Designing a minibinder against a structural protein from Solimonas fluminis

Target, the structural protein or possibly one domain of it: MENALSALTLPRGLRNKNPGNLRPGSQWQGLASPPTDGQNYLVFVSDHYGLRAAALNLKNQQVKHGLRTVRAIITKYAPASDNNNTAAYIAAVAKRLGVGADAQIDMTSPATLERFLRAVVSHENGRGDYYDDGTYSRAVQAAL

Starting binder: QQLYFDLDDMTDPDLRRQLLALFRMYVKYDESKEDGDPAKTAAIKAAFDRNFKQFKADYKAAQQ

Here is the predicted structure of the unmutated complex.
């Protein structure tokens, strides 16, 4: 007998506990076994680890690669070569942050990193807010 | 029988609100299972089942 939960398909990122839709390449804490979904996306054991990995990836675009704007960070995170509408993505994130796409932002600020993470999660899984504030804040703190 | 609904294609604001709430409940259901809280898990599942039934009825009605 099919129950209601099995009848409704979650967006991929939510289903994989990988709300940033990260692909293989880096090693992350909390990867499942097997660590991929067979479609080249990572699977985490919990939302905490998936959110942490997304936050850390975004922060490291600035900390390790010197990227300082929504445009620069999203262009690398979701390049057009991966079938992304990168321009629309940049616009959506910039709007949710309340900044211009080329404004300088500080990804080591917890508030800025969390706002950026929320915008990425919303874009990747459908516009909305899927996690409690504490879930976001714990993941951001674990990434800083 | 898997049903797929895309939030970005859901233009009716009431249907969209219901679908978003269902996805949030699904996330909380999974978290409650990971936490090992069977009373919370059962409560979330019951609420999900009721709301999903209502959503399907409202969605079908909107197709008229």
């Amino acid at each position: 007998m099919e129950n209601a939960l099995s009848a409704l398909t979650l967006p991929r990122g939510l289903r994989n506990k990988n709300p940033g839709n990260l692909r293989p390449g880096s090693q992350w804490q909390g990867l499942a076994s097997p660590p991929t979904d067979g479609q080249n996306y990572l699977v985490f054991v919990s939302d905490h680890y998936g959110l942490r990995a997304a936050a850390l990836n975004l922060k490291n675009q600035q900390v390790k690669h010197g990227l300082r704007t929504v445009r620069a960070i999203i262009t690398k995170y979701a390049p057009a070569s991966d079938n992304n509408n990168t321009a629309a993505y940049i616009a959506a994130v910039a709007k949710r942050l309340g900044v211009g796409a080329d404004a300088q932002i500080d990804m080591t600020s917890p508030a800025t990193l969390e706002r950026f993470l929320r915008a990425v999660v919303s874009h990747e899984n459908g516009r909305g807010d899927y996690y409690d504030d504490g879930t976001y804040s714990r993941a951001v703190q674990a990434a800083l | 029988q898997q049903l797929y609904f895309d939030l970005d294609d859901m233009t009716d604001p009431d249907l969209r609100r219901q679908l978003l709430a269902l996805f949030r409940m699904y996330v909380k259901y999974d978290e409650s299972k990971e936490d090992g809280d069977p009373a919370k898990t059962a409560a979330i599942k019951a609420a999900f089942d009721r709301n999903f039934k209502q959503f399907k009825a409202d969605y079908k009605a909107a197709q008229q």

All the structures and binding effects that follow were predicted by computation, and none was measured.

Step 1. Four swaps in the binder, Arg16 to Leu, Leu20 to Lys, Lys45 to Arg and Phe48 to His, gave a much poorer predicted binder, with no reliable placement on the target. In the first helix, Arg16 had hydrogen-bonded to the backbone of target Arg127, and Leu20 had rested on target Gly128 and Tyr130. In the second, Lys45 and Phe48 had met target Leu5, with Phe48 also covering Ala4 and Leu8. Polar groups probably suited these greasy patches badly, but no single swap could be blamed. The starting design remained the parent, the best design so far.

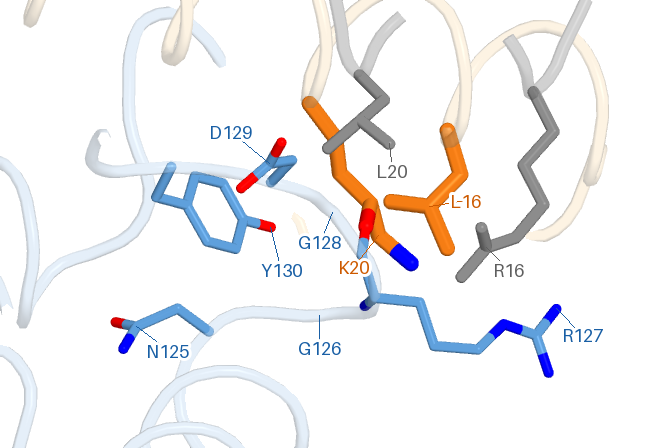
Leu20 to Lys and Arg16 to Leu beside target Asn125 to Tyr130, with old side chains in gray, new ones in orange and target residues in blue. These views use one predicted model apiece and draw its polar contacts as dashes; only those that persist from model to model count as bonds in the text.

Step 2. With Leu3 to Phe, Asp8 to Glu, Phe23 to Trp and Arg24 to Thr, the modelled interface deteriorated sharply and the binder's position became uncertain. Binder Leu3, in the opening loop, had paired its backbone with target Ala7 and Thr9, while Asp8 had hardly reached the target. On the first helix, Phe23 had nestled among target Leu8, Leu10, Pro11 and Tyr130, and Arg24 had formed a salt bridge with target Asp132. Tryptophan may have been too bulky, and threonine could not supply that charge.

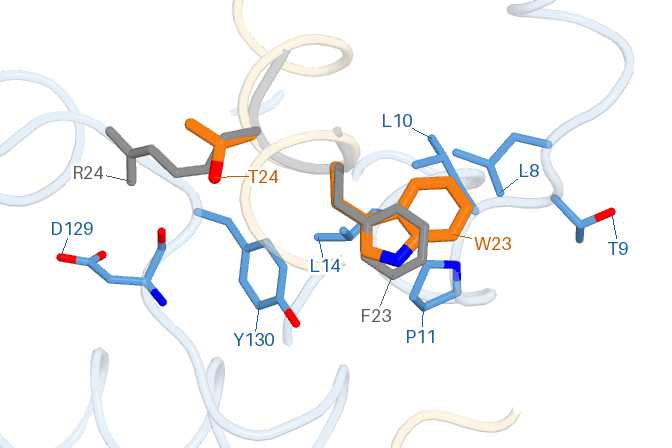
Phe23 to Trp and Arg24 to Thr near target Leu8, Leu10, Pro11 and Tyr130, with the variant laid onto the parent's pose.

Step 3. Phe23 to Arg, Val27 to Pro, Glu34 to Ala and Lys60 to Gln made a far poorer predicted binder that had no dependable pose. Binder Glu34 and Lys60 had made little or no contact, so the other swaps were the likelier causes. Arginine brought a charge to the hydrophobic site of Phe23, and proline, replacing a valine that had touched target Tyr131, tends to break helices.

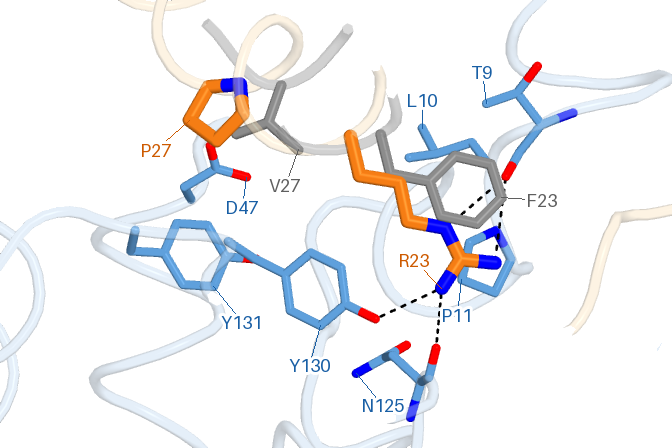
Phe23 to Arg and Val27 to Pro near target Leu10, Pro11, Tyr130 and Tyr131.

Step 4. On its own, Leu20 to Phe made the modelled interface deteriorate greatly. The ring kept leucine's contacts with target Gly128 and Tyr130 and added Asp129, but the whole binder shifted. Binder Leu19 and Phe23 gained packing, while Gln2 lost its hydrogen bonds to target Ser6 and Thr9, and Leu3 lost its backbone bond to target Ala7. In this parent, the larger side chain seemed to be accommodated at the expense of the opening loop.

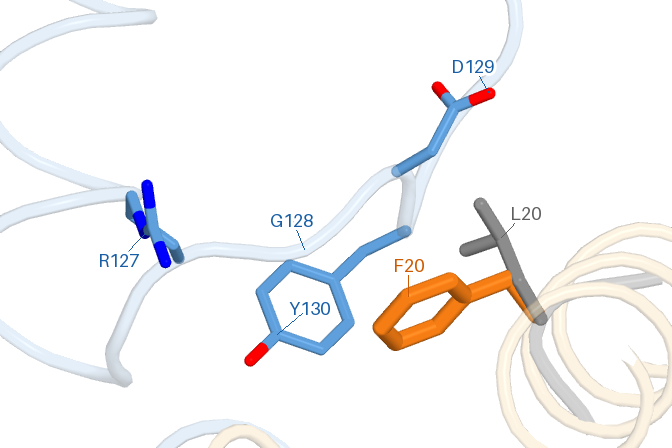
Leu20 to Phe beside target Gly128, Asp129 and Tyr130, with the old binder laid onto the new pose.

Step 5. Gln2 to Pro and Lys45 to Asn together gave a better predicted binder. Proline gave up glutamine's hydrogen bonds and only grazed the target. Asn45 still leaned on target Leu5 and added a hydrogen bond to the backbone of Ala4, a job that suits a short amide. Binder Leu19, Tyr29 and Asp49 gained packing on target Leu8, Asn3 and Ala4 respectively, though binder Leu7 and Phe52 lost some. The new bond may have helped, but neither swap was tested alone. Both were carried into the new parent.

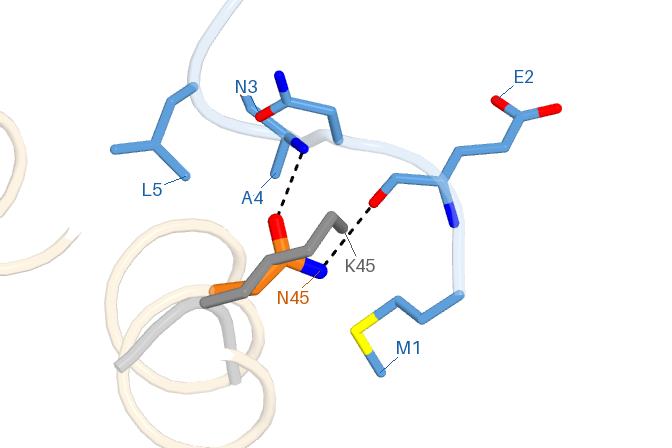
Lys45 to Asn beside target Asn3, Ala4 and Leu5.

Step 6. The modelled interface deteriorated with Phe5 to Leu and Asn45 to Val. In the binder's loop, leucine no longer held target Leu8 as the phenyl ring had. Valine still touched target Leu5, but its side chain could not hydrogen-bond to Ala4. Binder Leu7 recovered its contact with target Tyr130, while Tyr29 left target Asn3. Either swap could have accounted for the decline, and neither was kept.

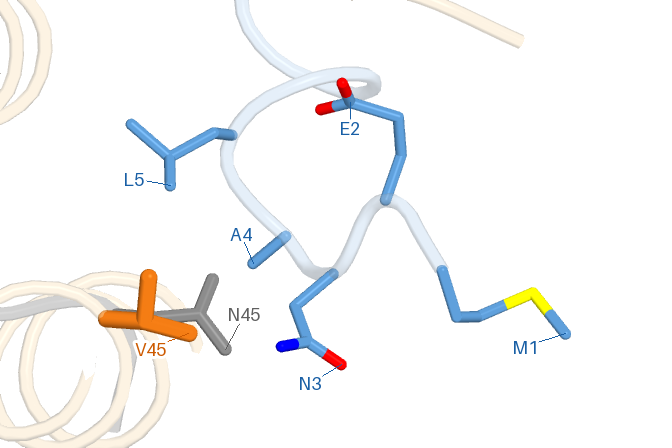
Asn45 to Val beside target Asn3, Ala4 and Leu5.

Step 7. Arg16 to Leu, paired with Ala46 to Ser, produced a much poorer predicted binder with no trustworthy pose. Binder Ala46 had made no lasting contact, which pointed toward Arg16, although serine might also have weakened the second helix. Arg16 had sat close to the like charge of target Arg127, yet had hydrogen-bonded to its backbone. Leucine removed the repulsion and the bond together, and the bond may have mattered more.

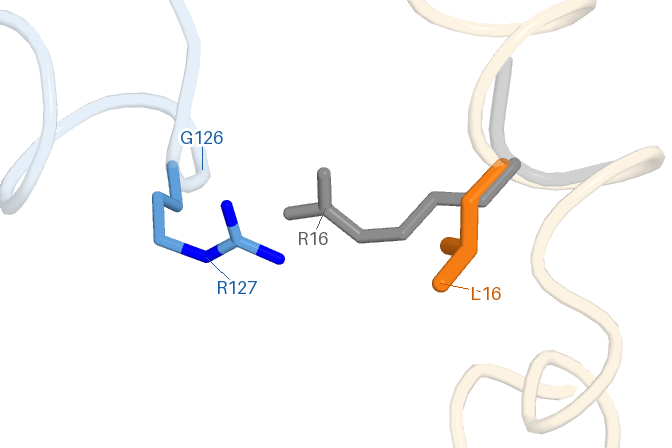
Arg16 to Leu beside target Gly126 and Arg127, with the variant laid onto the parent's pose.

Step 8. After Leu20 to Ser, Glu31 to Tyr, Glu34 to Gly and Phe52 to Arg, the modelled interface deteriorated severely, leaving no clear binding arrangement. Binder Glu31 had lain near the like charge of target Asp132, and Glu34 had touched target Ser46. Any relief from removing that repulsion was probably outweighed by lost hydrophobic cover, since Leu20 had shielded target Tyr130 and Phe52 had lain across target Ala7 and Leu8.

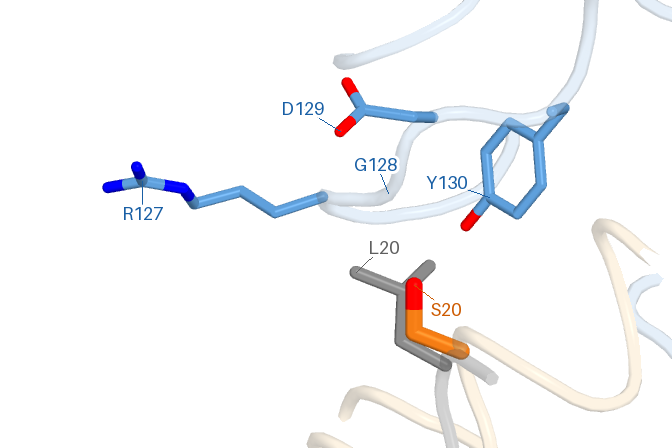
Leu20 to Ser beside target Gly128, Asp129 and Tyr130.

Step 9. The single swap Val27 to Ile improved the modelled interface. From the first helix, valine had packed against target Tyr131, whereas isoleucine also reached Leu14 and Tyr130. Binder Leu7 settled back onto Tyr130 as well. One extra carbon apparently filled spare hydrophobic space while preserving valine's branched shape. This design became the parent.

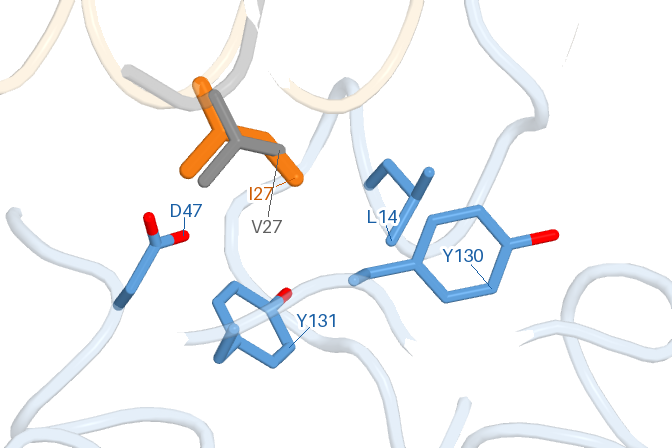
Val27 to Ile among target Leu14, Tyr130 and Tyr131.

Step 10. Leu22 to Phe, also in the first helix, yielded a far poorer predicted binder. Like the leucine, the ring only brushed target Leu8. Elsewhere, binder Leu3 lost its backbone bonding to target Thr9 and Tyr29 lost target Asn3, although Phe52 regained target Ala4. The local contacts did not explain so large a drop, but the added bulk may have disturbed the opening loop.

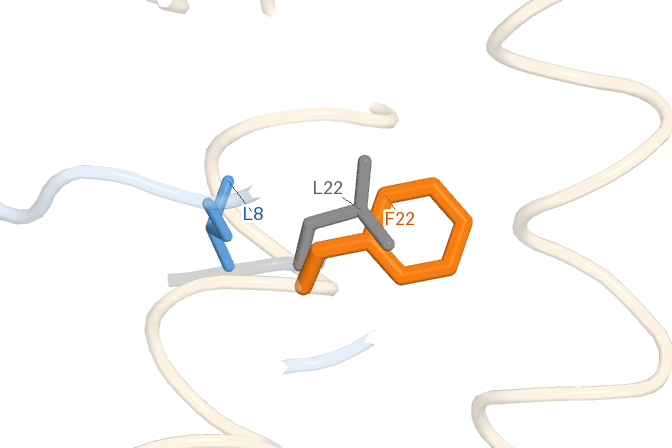
Leu22 to Phe beside target Leu8.

Step 11. Pro2 to Gln, Phe5 to Leu, Asp14 to Glu and Arg24 to Lys added up to a poorer predicted binder. Glutamine restored the hydrogen bonds to target Ser6 and Thr9, and binder position 14 stayed clear of the interface. However, leucine again let go of target Leu8. Lys24 still rested on target Tyr130 but lost arginine's salt bridge to Asp132 and its bond to the Asp129 backbone, so a positive charge alone seemed not to be enough. Binder Leu3 and Asn45 also lost hydrogen bonding, and the parent stayed as it was.

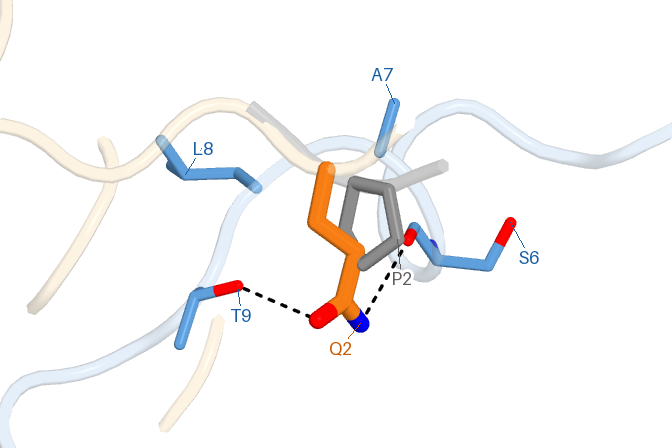
Pro2 to Gln beside target Ser6 to Thr9.

Step 12. The modelled interface deteriorated drastically under Phe23 to Trp and Tyr29 to Leu, and no convincing pose emerged. Binder Tyr29 had covered target Asn3 and Leu5, which a smaller leucine might not span. As in step 2, tryptophan may have crowded the site formed by target Leu8, Leu10, Pro11 and Tyr130, though it again came with another change.

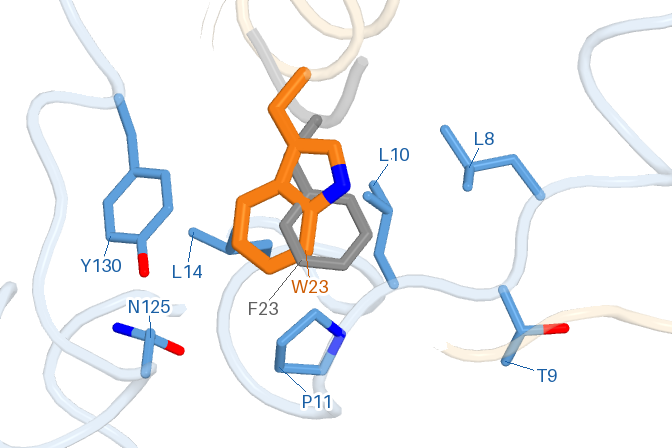
Phe23 to Trp among target Leu8, Leu10, Pro11 and Tyr130.

Step 13. Leu19 to Phe, Leu20 to Glu, Tyr29 to Met and Asp30 to Glu left a much poorer predicted binder that could not be placed reliably. All lay in the first helix, where Leu19 had packed against target Leu8 and Asp30 had paired with target Lys17. The swaps enlarged the former, lengthened the latter and removed the Tyr29 ring. They also put a charge at binder position 20, plausibly a poor partner for target Gly128 and Tyr130. Their separate effects were unresolved.

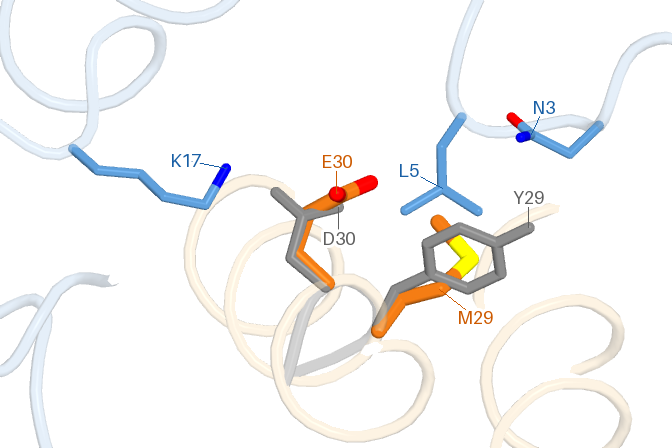
Tyr29 to Met and Asp30 to Glu near target Asn3, Leu5 and Lys17, with the variant laid onto the parent's pose.

Step 14. With Arg16 to Leu and Ile27 to Thr, the modelled interface deteriorated heavily and the pose was left in doubt. Leucine once more removed the side chain that had bonded to the backbone of target Arg127. Threonine, smaller and more polar than isoleucine, was probably a poor fit among target Leu14, Tyr130 and Tyr131. Both could have contributed.

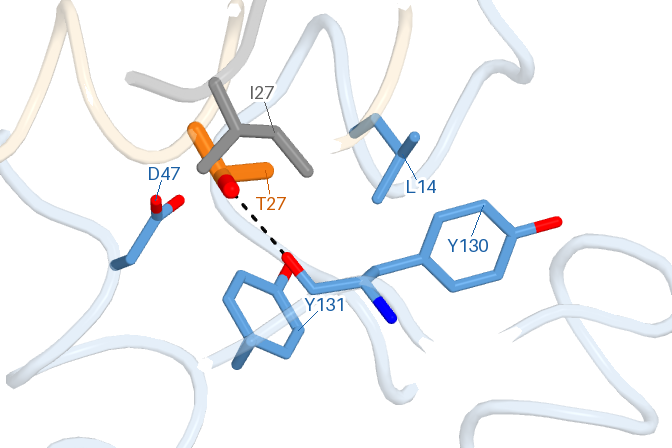
Ile27 to Thr among target Leu14, Tyr130 and Tyr131.

Step 15. A far poorer predicted binder resulted from Phe52 to Gln alone. From the second helix, the ring had covered target Ala7 and Leu8, but glutamine kept only Ala7. Binder Leu3 lost a hydrogen bond to target Thr9, and Asn45 slipped off target Leu5. New contacts from binder Leu22 to target Leu8, and from Lys56 to the Ala7 backbone, did not compensate. The position appeared to need a large nonpolar side chain.

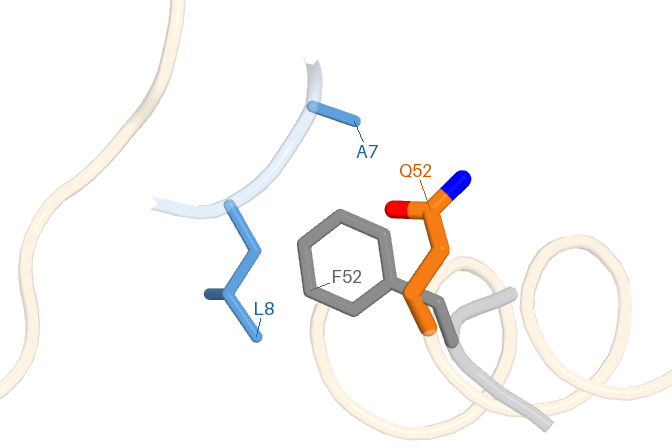
Phe52 to Gln beside target Ala7 and Leu8.

Step 16. The modelled interface improved with Leu20 to Phe, Tyr26 to Ile, Ser32 to Ala and Ala62 to Ser. Phe20 added target Asp129 to leucine's contacts, and Ile26 kept tyrosine's hold on target Leu5 and Leu10 while also reaching Leu8. Binder Leu22 closed onto Leu8 too, although Arg24 lost its bond to the Asp129 backbone. Binder positions 32 and 62 stayed away from the target. Phe20 had done badly in step 4, so its effect apparently depended on its surroundings, perhaps the smaller residue at 26 or the swaps inherited since. All four were carried forward, with the credit undivided.

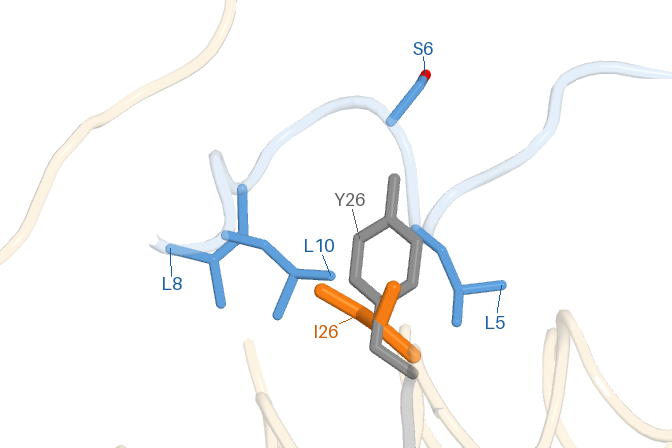
Tyr26 to Ile among target Leu5, Leu8 and Leu10.

Step 17. Leu7 to Asn, in the binder's loop, made a poorer predicted binder. Leucine had packed against target Tyr130, whereas asparagine hydrogen-bonded to it and to the backbone of target Asn125. Binder Arg24 regained its bond to target Asp129, but Arg16 lost its bond to target Arg127. The new polar contacts, which must compete with water, seemingly failed to repay those losses, so leucine stayed.

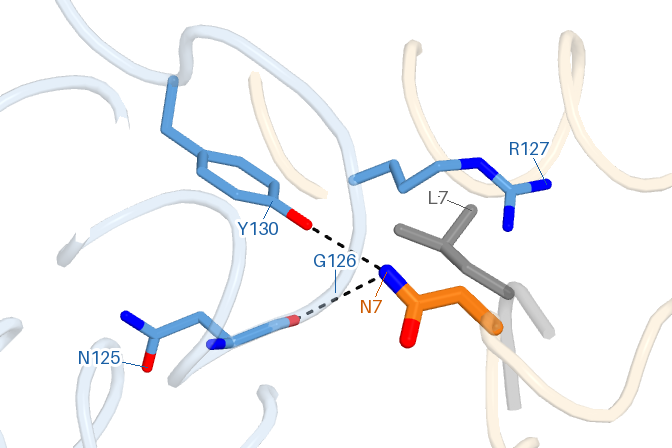
Leu7 to Asn beside target Asn125, Gly126, Arg127 and Tyr130.

The best design was the one from step 16, a far better predicted binder than the start, with a confidently modelled interface. It carried Gln2 to Pro, Leu20 to Phe, Tyr26 to Ile, Val27 to Ile, Ser32 to Ala, Lys45 to Asn and Ala62 to Ser.

Final binder: QPLYFDLDDMTDPDLRRQLFALFRMIIKYDEAKEDGDPAKTAAINAAFDRNFKQFKADYKASQQ

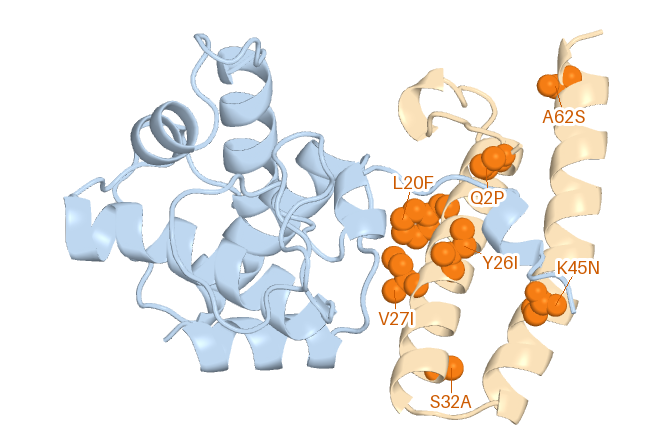
The whole final complex, with the target in pale blue, the binder in pale orange and the side chains that differ from the start as orange spheres.

For this target, the predictions favored close hydrophobic cover of two patches. Around target Leu5, Leu8 and Leu10, the binder supplied aromatic rings at 5, 23, 29, 48 and 52 and aliphatic side chains at 19, 22 and 26. Around target Tyr130 and Tyr131, it supplied Leu7, Phe20, Ile27 and, bridging both patches, Phe23. Single swaps gave the clearest support to leucine at 7 and 22, isoleucine at 27 and phenylalanine at 52.

At the rim, the favored designs kept the backbone pairing of binder Leu3 with target Ala7 and Thr9, along with hydrogen bonds from binder Arg16 and Asn45 to the target's backbone. Binder Arg24 and Lys28 offered positive charge to target Asp132, and binder Asp30 offered negative charge to target Lys17. The predictions argued against polar or charged side chains on the hydrophobic patches, extra bulk at 22 and probably 23, and, less directly, leucine at 5 or 16. Above all, they disfavored gaining a local contact while loosening the binder's opening loop.